The target is a WYL domain-containing protein from an unclassified Nitrospirota bacterium, possibly a single domain of it: MNQRILVSIAYIACRLIAGKKITSLYDTAEAMEIDVKQILDAEFIREFDETHKAGHTKGRMYEYKTSTGHPIEIFIDKRNFILHIKDSAAYFIGNVHKNNICFYNHKEASHFNYEIKAWSGESDKTTAPRFAPALSPNAGLF

The starting design is a helical minibinder of 79 residues: MSKKELKKTVKKLDKLLEKIEKAIDKKDFEKAEELIEEYNEILFDALNKAIKDKEANKLLEKFVLKLIYYIKKLEKAQQ

Folding the sequences together gives this model.
Amino acid sequence: MNQRILVSIAYIACRLIAGKKITSLYDTAEAMEIDVKQILDAEFIREFDETHKAGHTKGRMYEYKTSTGHPIEIFIDKRNFILHIKDSAAYFIGNVHKNNICFYNHKEASHFNYEIKAWSGESDKTTAPRFAPALSPNAGLF
Amino acid sequence: MSKKELKKTVKKLDKLLEKIEKAIDKKDFEKAEELIEEYNEILFDALNKAIKDKEANKLLEKFVLKLIYYIKKLEKAQQ
């Protein structure tokens, strides 16, 4: 799966569920830190943030595009989400809990886990990033 | 997840889908939302138990797609 698509999913889900504009993630499977702006286009982040504020759907179903232009639908239930990429059979089931964004491709049984390392404040993107507190790795889901 | 537990779960989800359809058809949107919440709890619990169980995941896939379908149907019916 394209890394830009996966990081788009993590960004969108985290923004909708936790309200955090993530700037840094740690990919636990690949043991690497990800700079979100390096993977996601700055224009995508700006447009997503403007679209999210304005609201585009009623209820718990949301429609967006990834940074690669793929149309998606995301359903939010508390900390859980189901994300469907509309022009394919791909869907993801995931959870945003504490400082972890976990999801998997249900059809292919591929599993992805990102730890939130930093995010910007909601008031100003020039504010120093806030760092996630240290967490137990045993989140109890996925 | 045992095959017996999975079969019980599938029967519960199927029954809930019938109830959700009927509630939307009757325009009882509050009841449809309550039924979808019950469906979600059962479905997400089953998905978590089946996360590494390829056969159970395959069987549960249709219920994930049905959830998306009925959420869209409910939103459209409320327009």
């Amino acid at each position: 799966m394209n890394q830009r698509i996966l990081v788009s999913i993590a960004y969108i889900a985290c923004r909708l569920i936790a309200g955090k504009k993530i700037t840094s993630l740690y990919d636990t499977a690949e043991a690497m830190e990800i700079d979100v702006k390096q993977i996601l286009d700055a224009e995508f982040i700006r447009e997503f943030d403007e679209t999210h504020k304005a609201g585009h759907t009623k209820g718990r179903m949301y429609e967006y595009k990834t940074s690669t232009g793929h149309p998606i639908e995301i359903f939010i239930d508390k900390r859980n989400f189901i994300l469907h990429i509309k022009d394919s059979a791909a869907y993801f089931i995931g959870n945003v809990h504490k400082n972890n964004i976990c999801f998997y491709n249900h059809k292919e049984a591929s599993h992805f886990n990102y730890e939130i390392k930093a995010w910007s404040g909601e008031s100003d993107k020039t504010t120093a990033p806030r760092f996630a507190p240290a967490l137990s790795p045993n989140a109890g889901l996925f | 997840m045992s095959k017996k537990e999975l079969k019980k779960t599938v029967k519960k989800l199927d029954k809930l889908l019938e109830k959700i359809e009927k509630a939307i058809d009757k325009k009882d949107f509050e009841k449809a939302e309550e039924l979808i919440e019950e469906y979600n709890e059962i479905l997400f619990d089953a998905l978590n138990k089946a996360i590494k169980d390829k056969e159970a995941n395959k069987l549960l896939e249709k219920f994930v797609l049905k959830l998306i379908y009925y959420i869209k149907k409910l939103e459209k019916a409320q327009q």

The site lies mostly on the target's β-strands. These carry nonpolar and aromatic residues, including M61, F75, I82, Y91, I93 and Y104, alongside the acidic E63, E73 and D77 and the polar N80, H84 and H111. Target loops add R60, K86, H106 and A109. All structures and outcomes here are computed, and none is measured by experiment.

## Variant 1

L47K in the binder's second helix and E61D in its third are together predicted to impair binding. Neither this variant nor the starting design docks in a reliable position, so contacts cannot explain the difference. The starting design is kept.

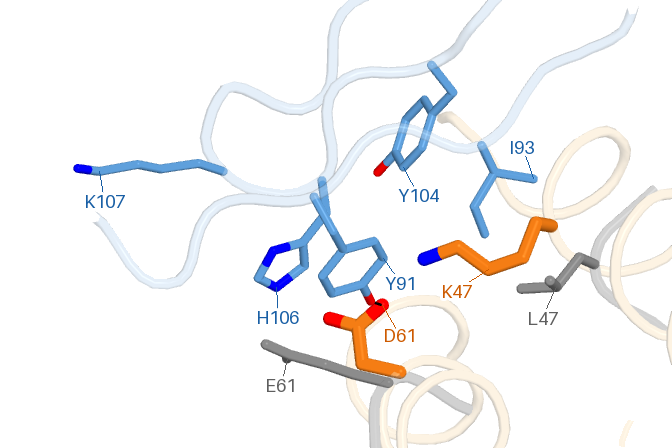
E61D and L47K near target Y91, I93, Y104 and H106, with old side chains in gray, new ones in orange and target residues in blue. The close-ups each come from a single predicted structure, whose polar contacts are dashed; the discussion ignores those that don't recur across predictions.

## Variant 2

With E37Q, F44Y, L60R and E61R, the binder underperforms the starting design in silico. The set removes two acids and adds two arginines, but the binder's placement remains uncertain, so the role of charge is unknown.

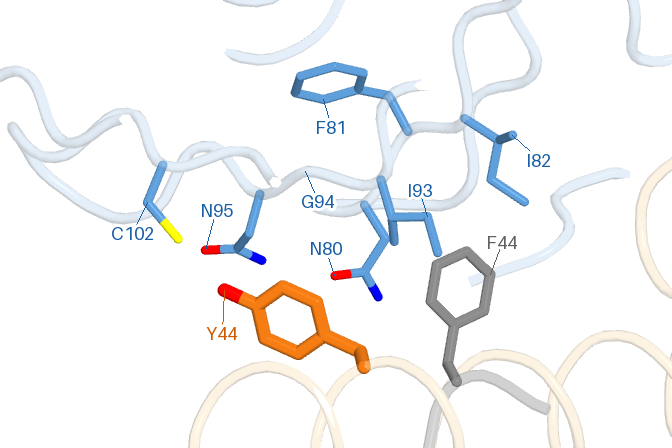
F44Y beside target N80, I82, I93 and G94.

## Variant 3

F44K, L47F, I51T and I71M also come out behind in the prediction. All four alter hydrophobic binder residues, though without a dependable model of the complex none can be singled out.

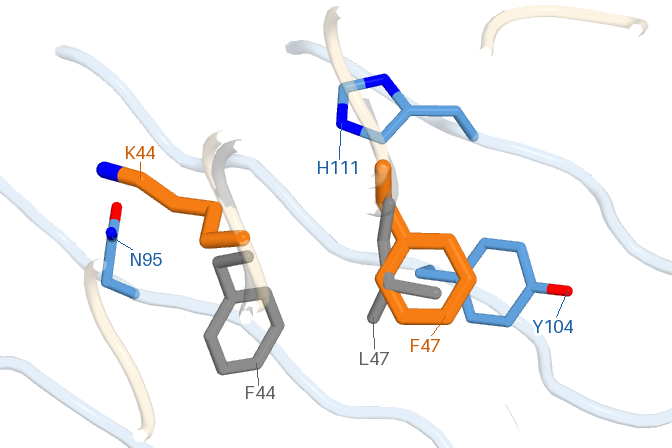
F44K and L47F near target N95, Y104 and H111, with the old binder superimposed on the new pose.

## Variant 4

With E41D and I51Q, predicted affinity increases, and the binder now takes up a defined position. Its Q51, in the loop between helices 2 and 3, rests against target Y104 and H111 and hydrogen-bonds to H111, which an isoleucine side chain cannot do. Binder D41 forms a salt bridge with target K78, although it also lies near the like-charged D77.

These polar contacts may help fix the binder's orientation, but the two substitutions cannot be credited separately. Both are carried forward in what is now the best design so far.

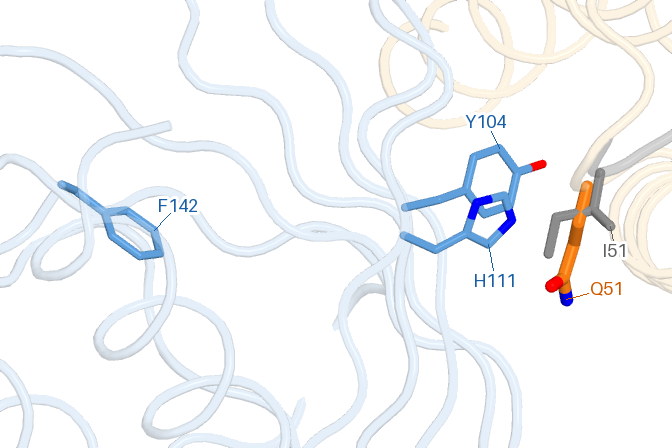
I51Q beside target Y104, H111 and F142.

## Variant 5

Adding F44Y and E61R is predicted to destabilize the complex. In the best design so far, F44 nestles among target F75, N80, I82 and I93, while E61 lies against target H106. The variant cannot be placed reliably. Tyrosine's hydroxyl may be poorly accommodated in a largely nonpolar patch, or arginine may suit the histidine less than glutamate does.

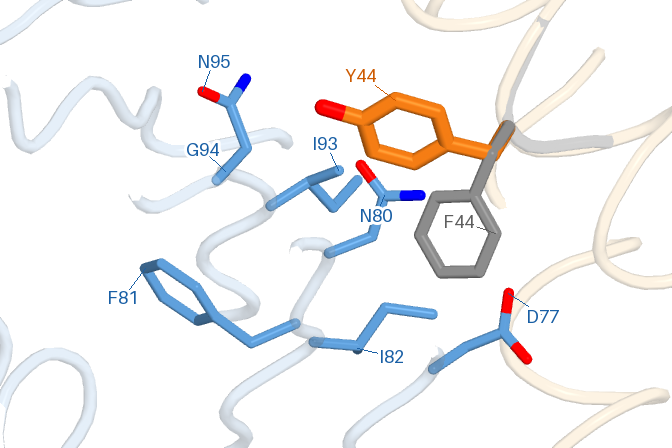
F44Y among target N80, I82 and I93, with the variant overlaid on the earlier pose.

## Variant 6

Predicted affinity decreases sharply with E33L, I36R, K52E and K72L. Beforehand, binder E33 and K72 form salt bridges with target R60 and E73 respectively, I36 only grazes that arginine, and K52 has no lasting partner. Leucine can maintain neither bridge, and the new R36 could repel target R60. These are only possibilities, since the variant's position is unresolved.

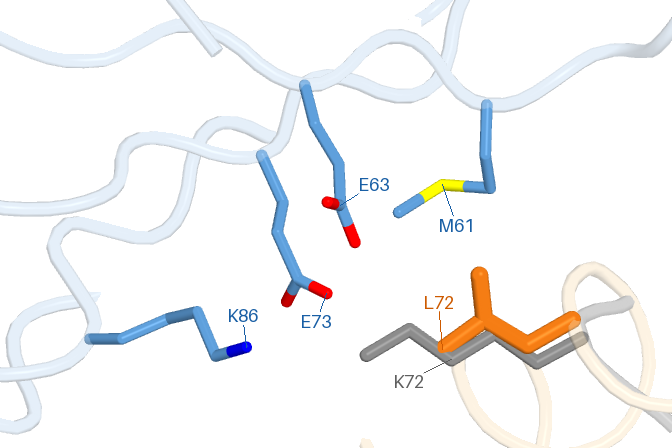
K72L near target M61, E63, E73 and K86, overlaid on the earlier pose.

## Variant 7

N40Q, A50S, Q51I and I68Q come out far behind in the prediction, with no clear docking arrangement. Returning binder position 51 to isoleucine removes the amide that bonds to target H111, while I68Q makes a contact with target M61 polar. Either could be costly, as could lengthening binder N40, which touches target F75 and hydrogen-bonds to D77. Binder A50 has no regular contact to lose.

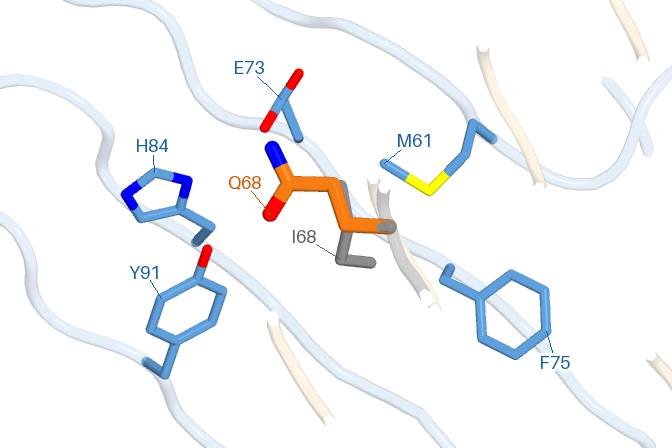
I68Q near target M61, F75 and H84, overlaid on the earlier pose.

## Variant 8

The combination of F44Y, Q51Y, E61T and L65I underperforms in silico. It reshapes the binder's contacts with the target's I82 patch, H111, H106 and Y91 respectively. The new contacts are uncertain, but F44Y is again part of a losing set, which hints that even one added hydroxyl is unwelcome there.

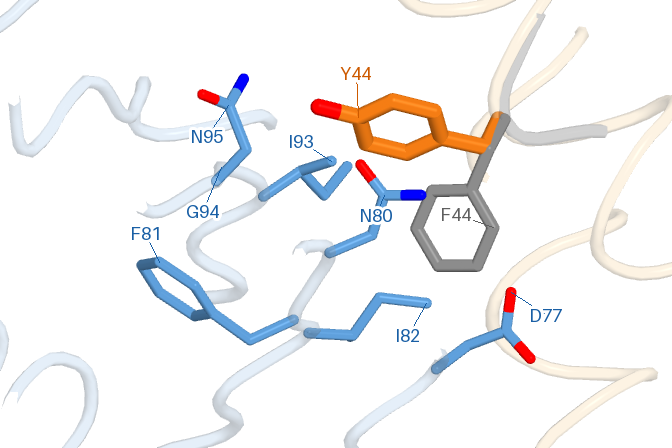
F44Y with target D77, N80, I82 and I93, overlaid on the earlier pose.

## Variant 9

F44E, Q51P, E61K and L65Q are predicted to impair binding severely. No trustworthy complex emerges, so the old contacts are the only guide. Glutamate would bring a charge against target I82 and I93, where shedding its water is expensive. Proline cannot supply the hydrogen bond to target H111, and the other two substitutions alter the partners of target H106 and Y91.

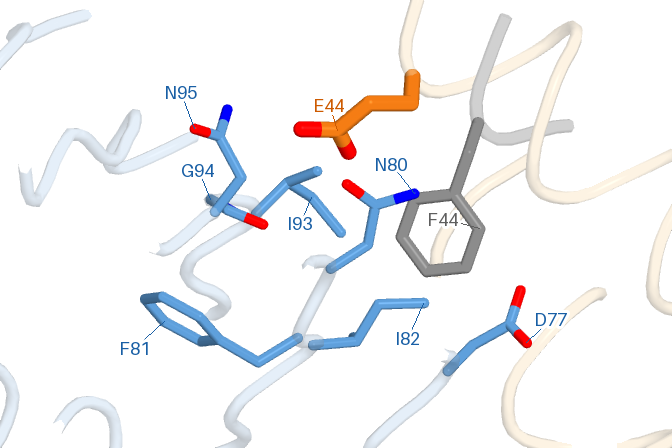
F44E near target D77, N80, I82 and I93.

## Variant 10

For I36L with V64S, predicted affinity decreases. Binder V64 sits against target I82 and Y91, whereas the smaller, polar S64 meets I93 as the binder shifts. Position 36 loses its faint contact with target R60.

Elsewhere, binder L47, L65 and I71 lose contact with target I93, Y91 and M61 respectively. In exchange come salt bridges to target K78 and R79 and a hydrogen bond to N80. The polar gains apparently do not repay the lost hydrophobic packing.

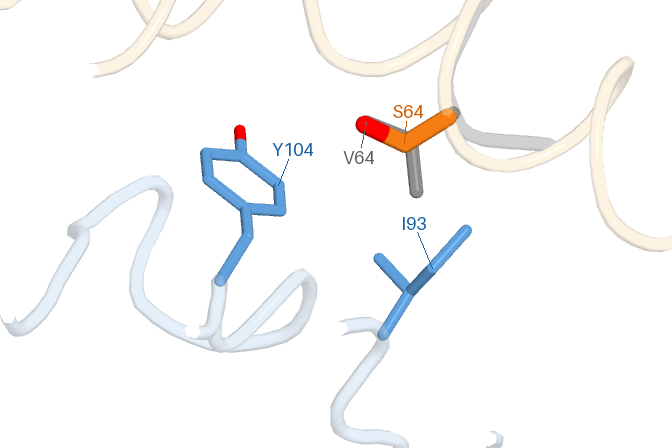
V64S near target I93 and Y104, with the old binder superimposed on the new pose.

## Variant 11

E37W, F44S, Q51Y and N57F are predicted to destabilize the complex, and its geometry becomes unclear. Binder E37 has no consistent partner, but N57 lies against target Y104 and hydrogen-bonds to it, a bond that phenylalanine cannot reproduce. Serine would also leave much of the space filled by binder F44 empty. Aromatic rings added elsewhere do not appear to compensate.

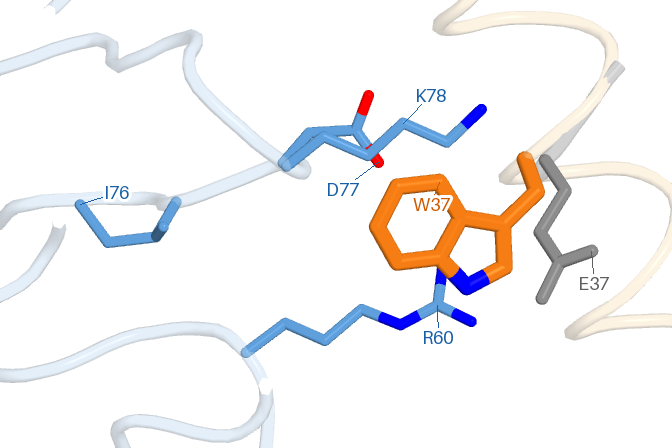
E37W near target R60, D77 and K78, overlaid on the earlier pose.

## Variant 12

A binder carrying D41V, Q51E, L67F and E75R underperforms by a wide margin in silico. Before the change, binder D41 pairs with target K78, L67 touches target F75, and E75 hydrogen-bonds to the backbone of target M61. Valine cannot form the salt bridge, arginine cannot stand in as a hydrogen-bond acceptor, and Q51E adds a charge beside target H111. With no credible placement, the cause stays open.

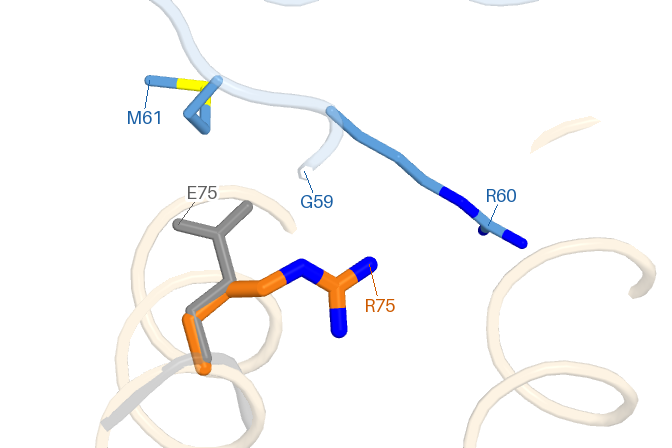
E75R beside target G59, R60 and M61, overlaid on the earlier pose.

## Variant 13

F44Y, V64I, L65F and I68V come out behind in the prediction. The original binder residues cover a stretch of target that includes M61, F75, I82, Y91 and I93. Their replacements remain largely hydrophobic, suggesting that size and shape matter too, although the model is too uncertain to locate a misfit.

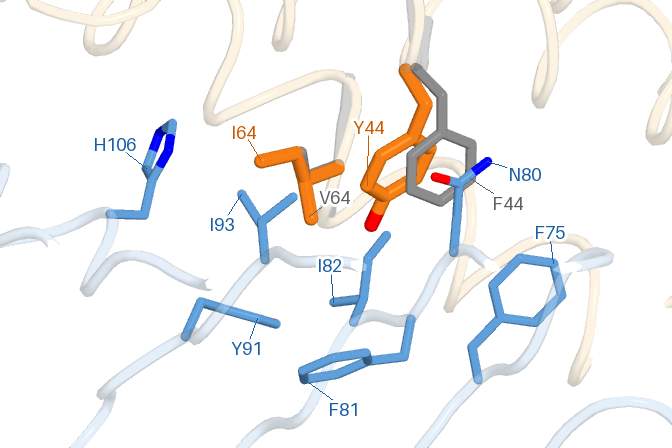
F44Y and V64I near target F75, I82, Y91 and I93, overlaid on the earlier pose.

## Variant 14

With F44E, E61Q, L67I and I71N, predicted affinity decreases greatly. Binder F44, L67 and I71 all converge on target F75, and I71 also reaches target M61. The variant has no well-defined position, but putting glutamate and asparagine in place of nonpolar neighbors of that ring is a plausible source of the loss.

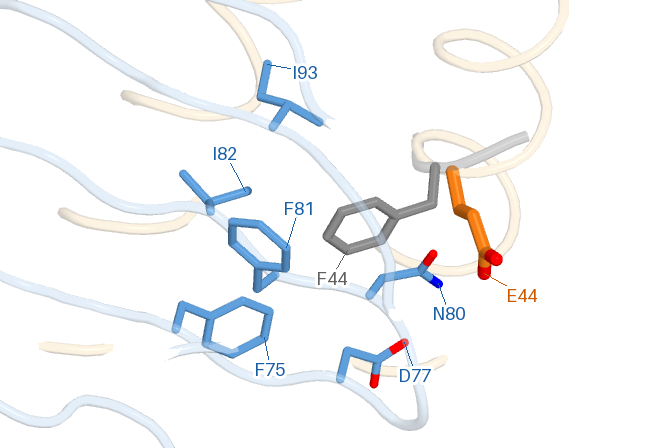
F44E near target F75, D77, I82 and I93, overlaid on the earlier pose.

## Variant 15

The pair L47M and K52G is predicted to impair binding. Binder L47 leans on target I93 and makes a backbone hydrogen bond to Y104, while binder K52 has no persistent contact. Methionine has a more flexible side chain and glycine loosens the backbone, so the region may be less well organized. No reliable new contacts are available to test this.

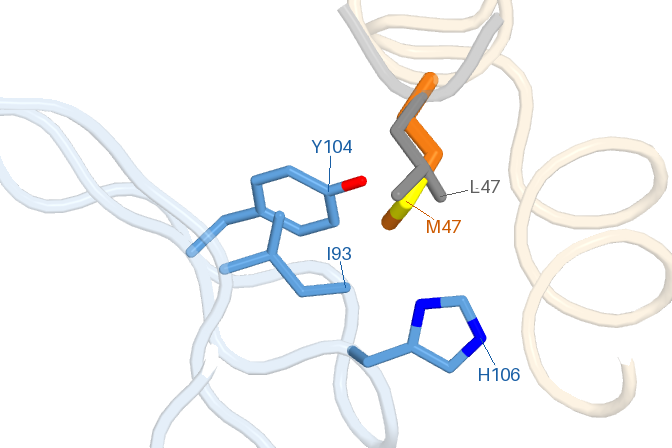
L47M beside target I93, Y104 and H106, overlaid on the earlier pose.

## Variant 16

K54G, N57Q, L65E and E75D together underperform in silico, leaving the binding geometry in doubt. Binder K54 only brushes target A109. N57Q and E75D change the reach of side chains that hydrogen-bond to target Y104 and the M61 backbone, and L65E puts a charge where leucine meets target Y91. Any of these could contribute.

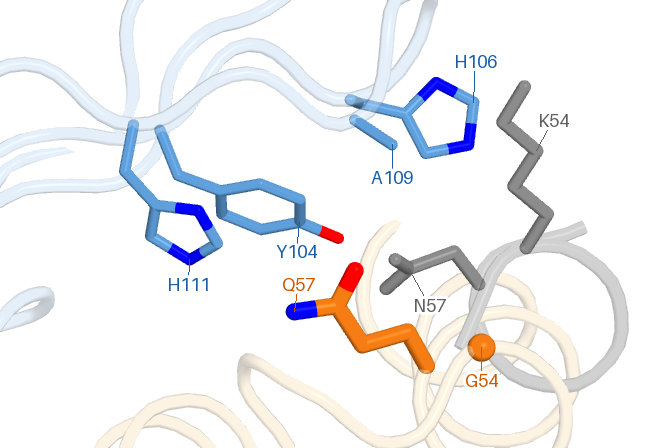
N57Q and K54G near target Y104, H106, A109 and H111.

## Variant 17

E33Q and F44H are predicted to destabilize the complex. Binder position 33 trades its salt bridge with target R60 for a hydrogen bond to the G59 backbone. Binder H44 still touches target N80 and I93 and gains a hydrogen bond to the G94 backbone, but it loses F75 and I82. A polar ring seems a poor exchange for phenylalanine's hydrophobic contacts, though E33Q may share the cost.

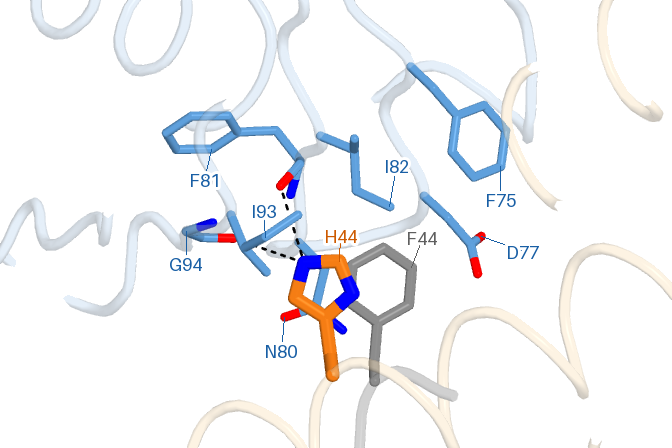
F44H among target F75, N80, I82, I93 and G94.

## Variant 18

E37A, N40T, F44G and L47Q come out far behind in the prediction. Glycine removes the ring at binder position 44 altogether, and glutamine makes position 47 polar, so target I93 loses hydrophobic partners. N40T also alters the contact with target F75 and D77. Lost packing is a likely explanation, but the variant's own contacts cannot be established.

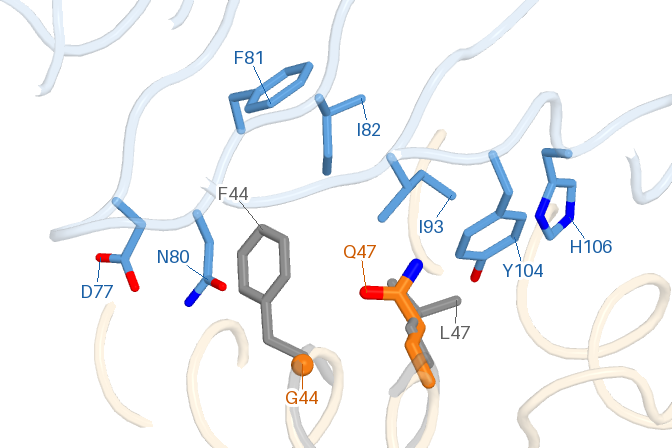
L47Q and F44G near target I82, I93 and Y104, overlaid on the earlier pose.

## Variant 19

E33D, N40A, N57E and I68F are predicted to improve binding greatly. Where binder I68 touches only target M61, F68 spreads across M61, E73, I74, F75, I82 and H84. Binder E57 keeps the hydrogen bond to target Y104 and rests against Y104 and H106, without the earlier backbone bond to H106. Binder A40 stays against target F75 but gives up the hydrogen bond to D77, and binder D33 loses the salt bridge with target R60.

The binder also shifts. Its L47 gains target Y91, Q51 gains target I93, and K52 makes a backbone hydrogen bond to target Y104, while L65 leaves target Y91. The broad packing of F68 is an attractive explanation for the gain, but the four substitutions are only tested together. All are kept.

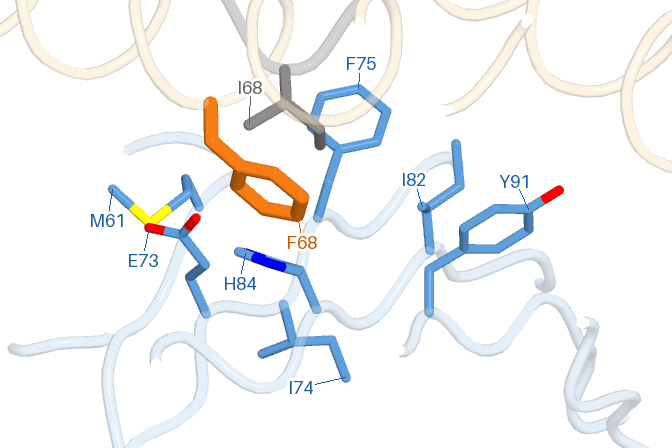
I68F among target M61, E73, I74, F75, I82 and H84.

## What the target wants

The best design overall is variant 19, which carries E33D, N40A, E41D, I51Q, N57E and I68F: MSKKELKKTVKKLDKLLEKIEKAIDKKDFEKADELIEEYADILFDALNKAQKDKEAEKLLEKFVLKLFYYIKKLEKAQQ

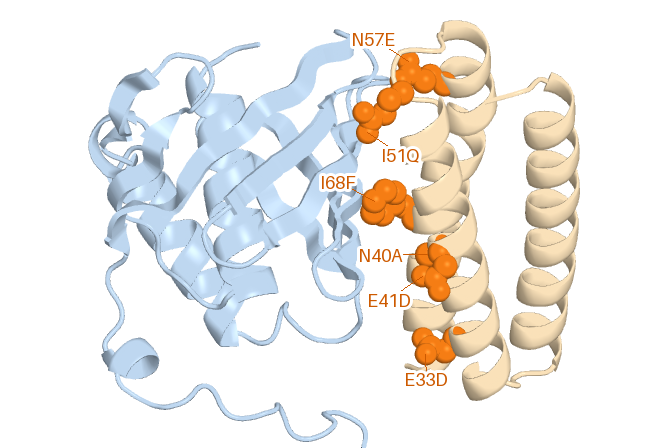
The whole final complex, with the target in pale blue, the binder in pale orange and side chains that differ from the start as orange spheres.

The predictions favor a hydrophobic face, built from helices 2 and 3, laid across the target's strands. Binder F44 meets target N80 and I82, and L47 covers target Y91 and I93. Binder V64 and L65 touch target Y91 and H84 respectively, while A40, L67, F68 and I71 surround target F75. The favored arrangement has phenylalanine at 44 and 68, a small residue at 40, and aliphatic side chains at the rest.

Polar binder residues border this face. Q51 hydrogen-bonds to target H111, E57 to target Y104 and E61 to target H106. Binder E37 forms a salt bridge with target R60, and binder K72 with target E63 and E73. The earlier polar bonds from binder positions 33 and 40 appear dispensable, since the best design does without them.

The predictions disfavor every variant that replaces binder F44, even with tyrosine or histidine, and every one that changes L47, E61 or L65 or gives up Q51. Because the substitutions come in groups, these are trends and do not isolate single residues. They argue against placing charged or polar side chains in the hydrophobic face, hollowing it out, or trading its packing for extra hydrogen bonds and salt bridges.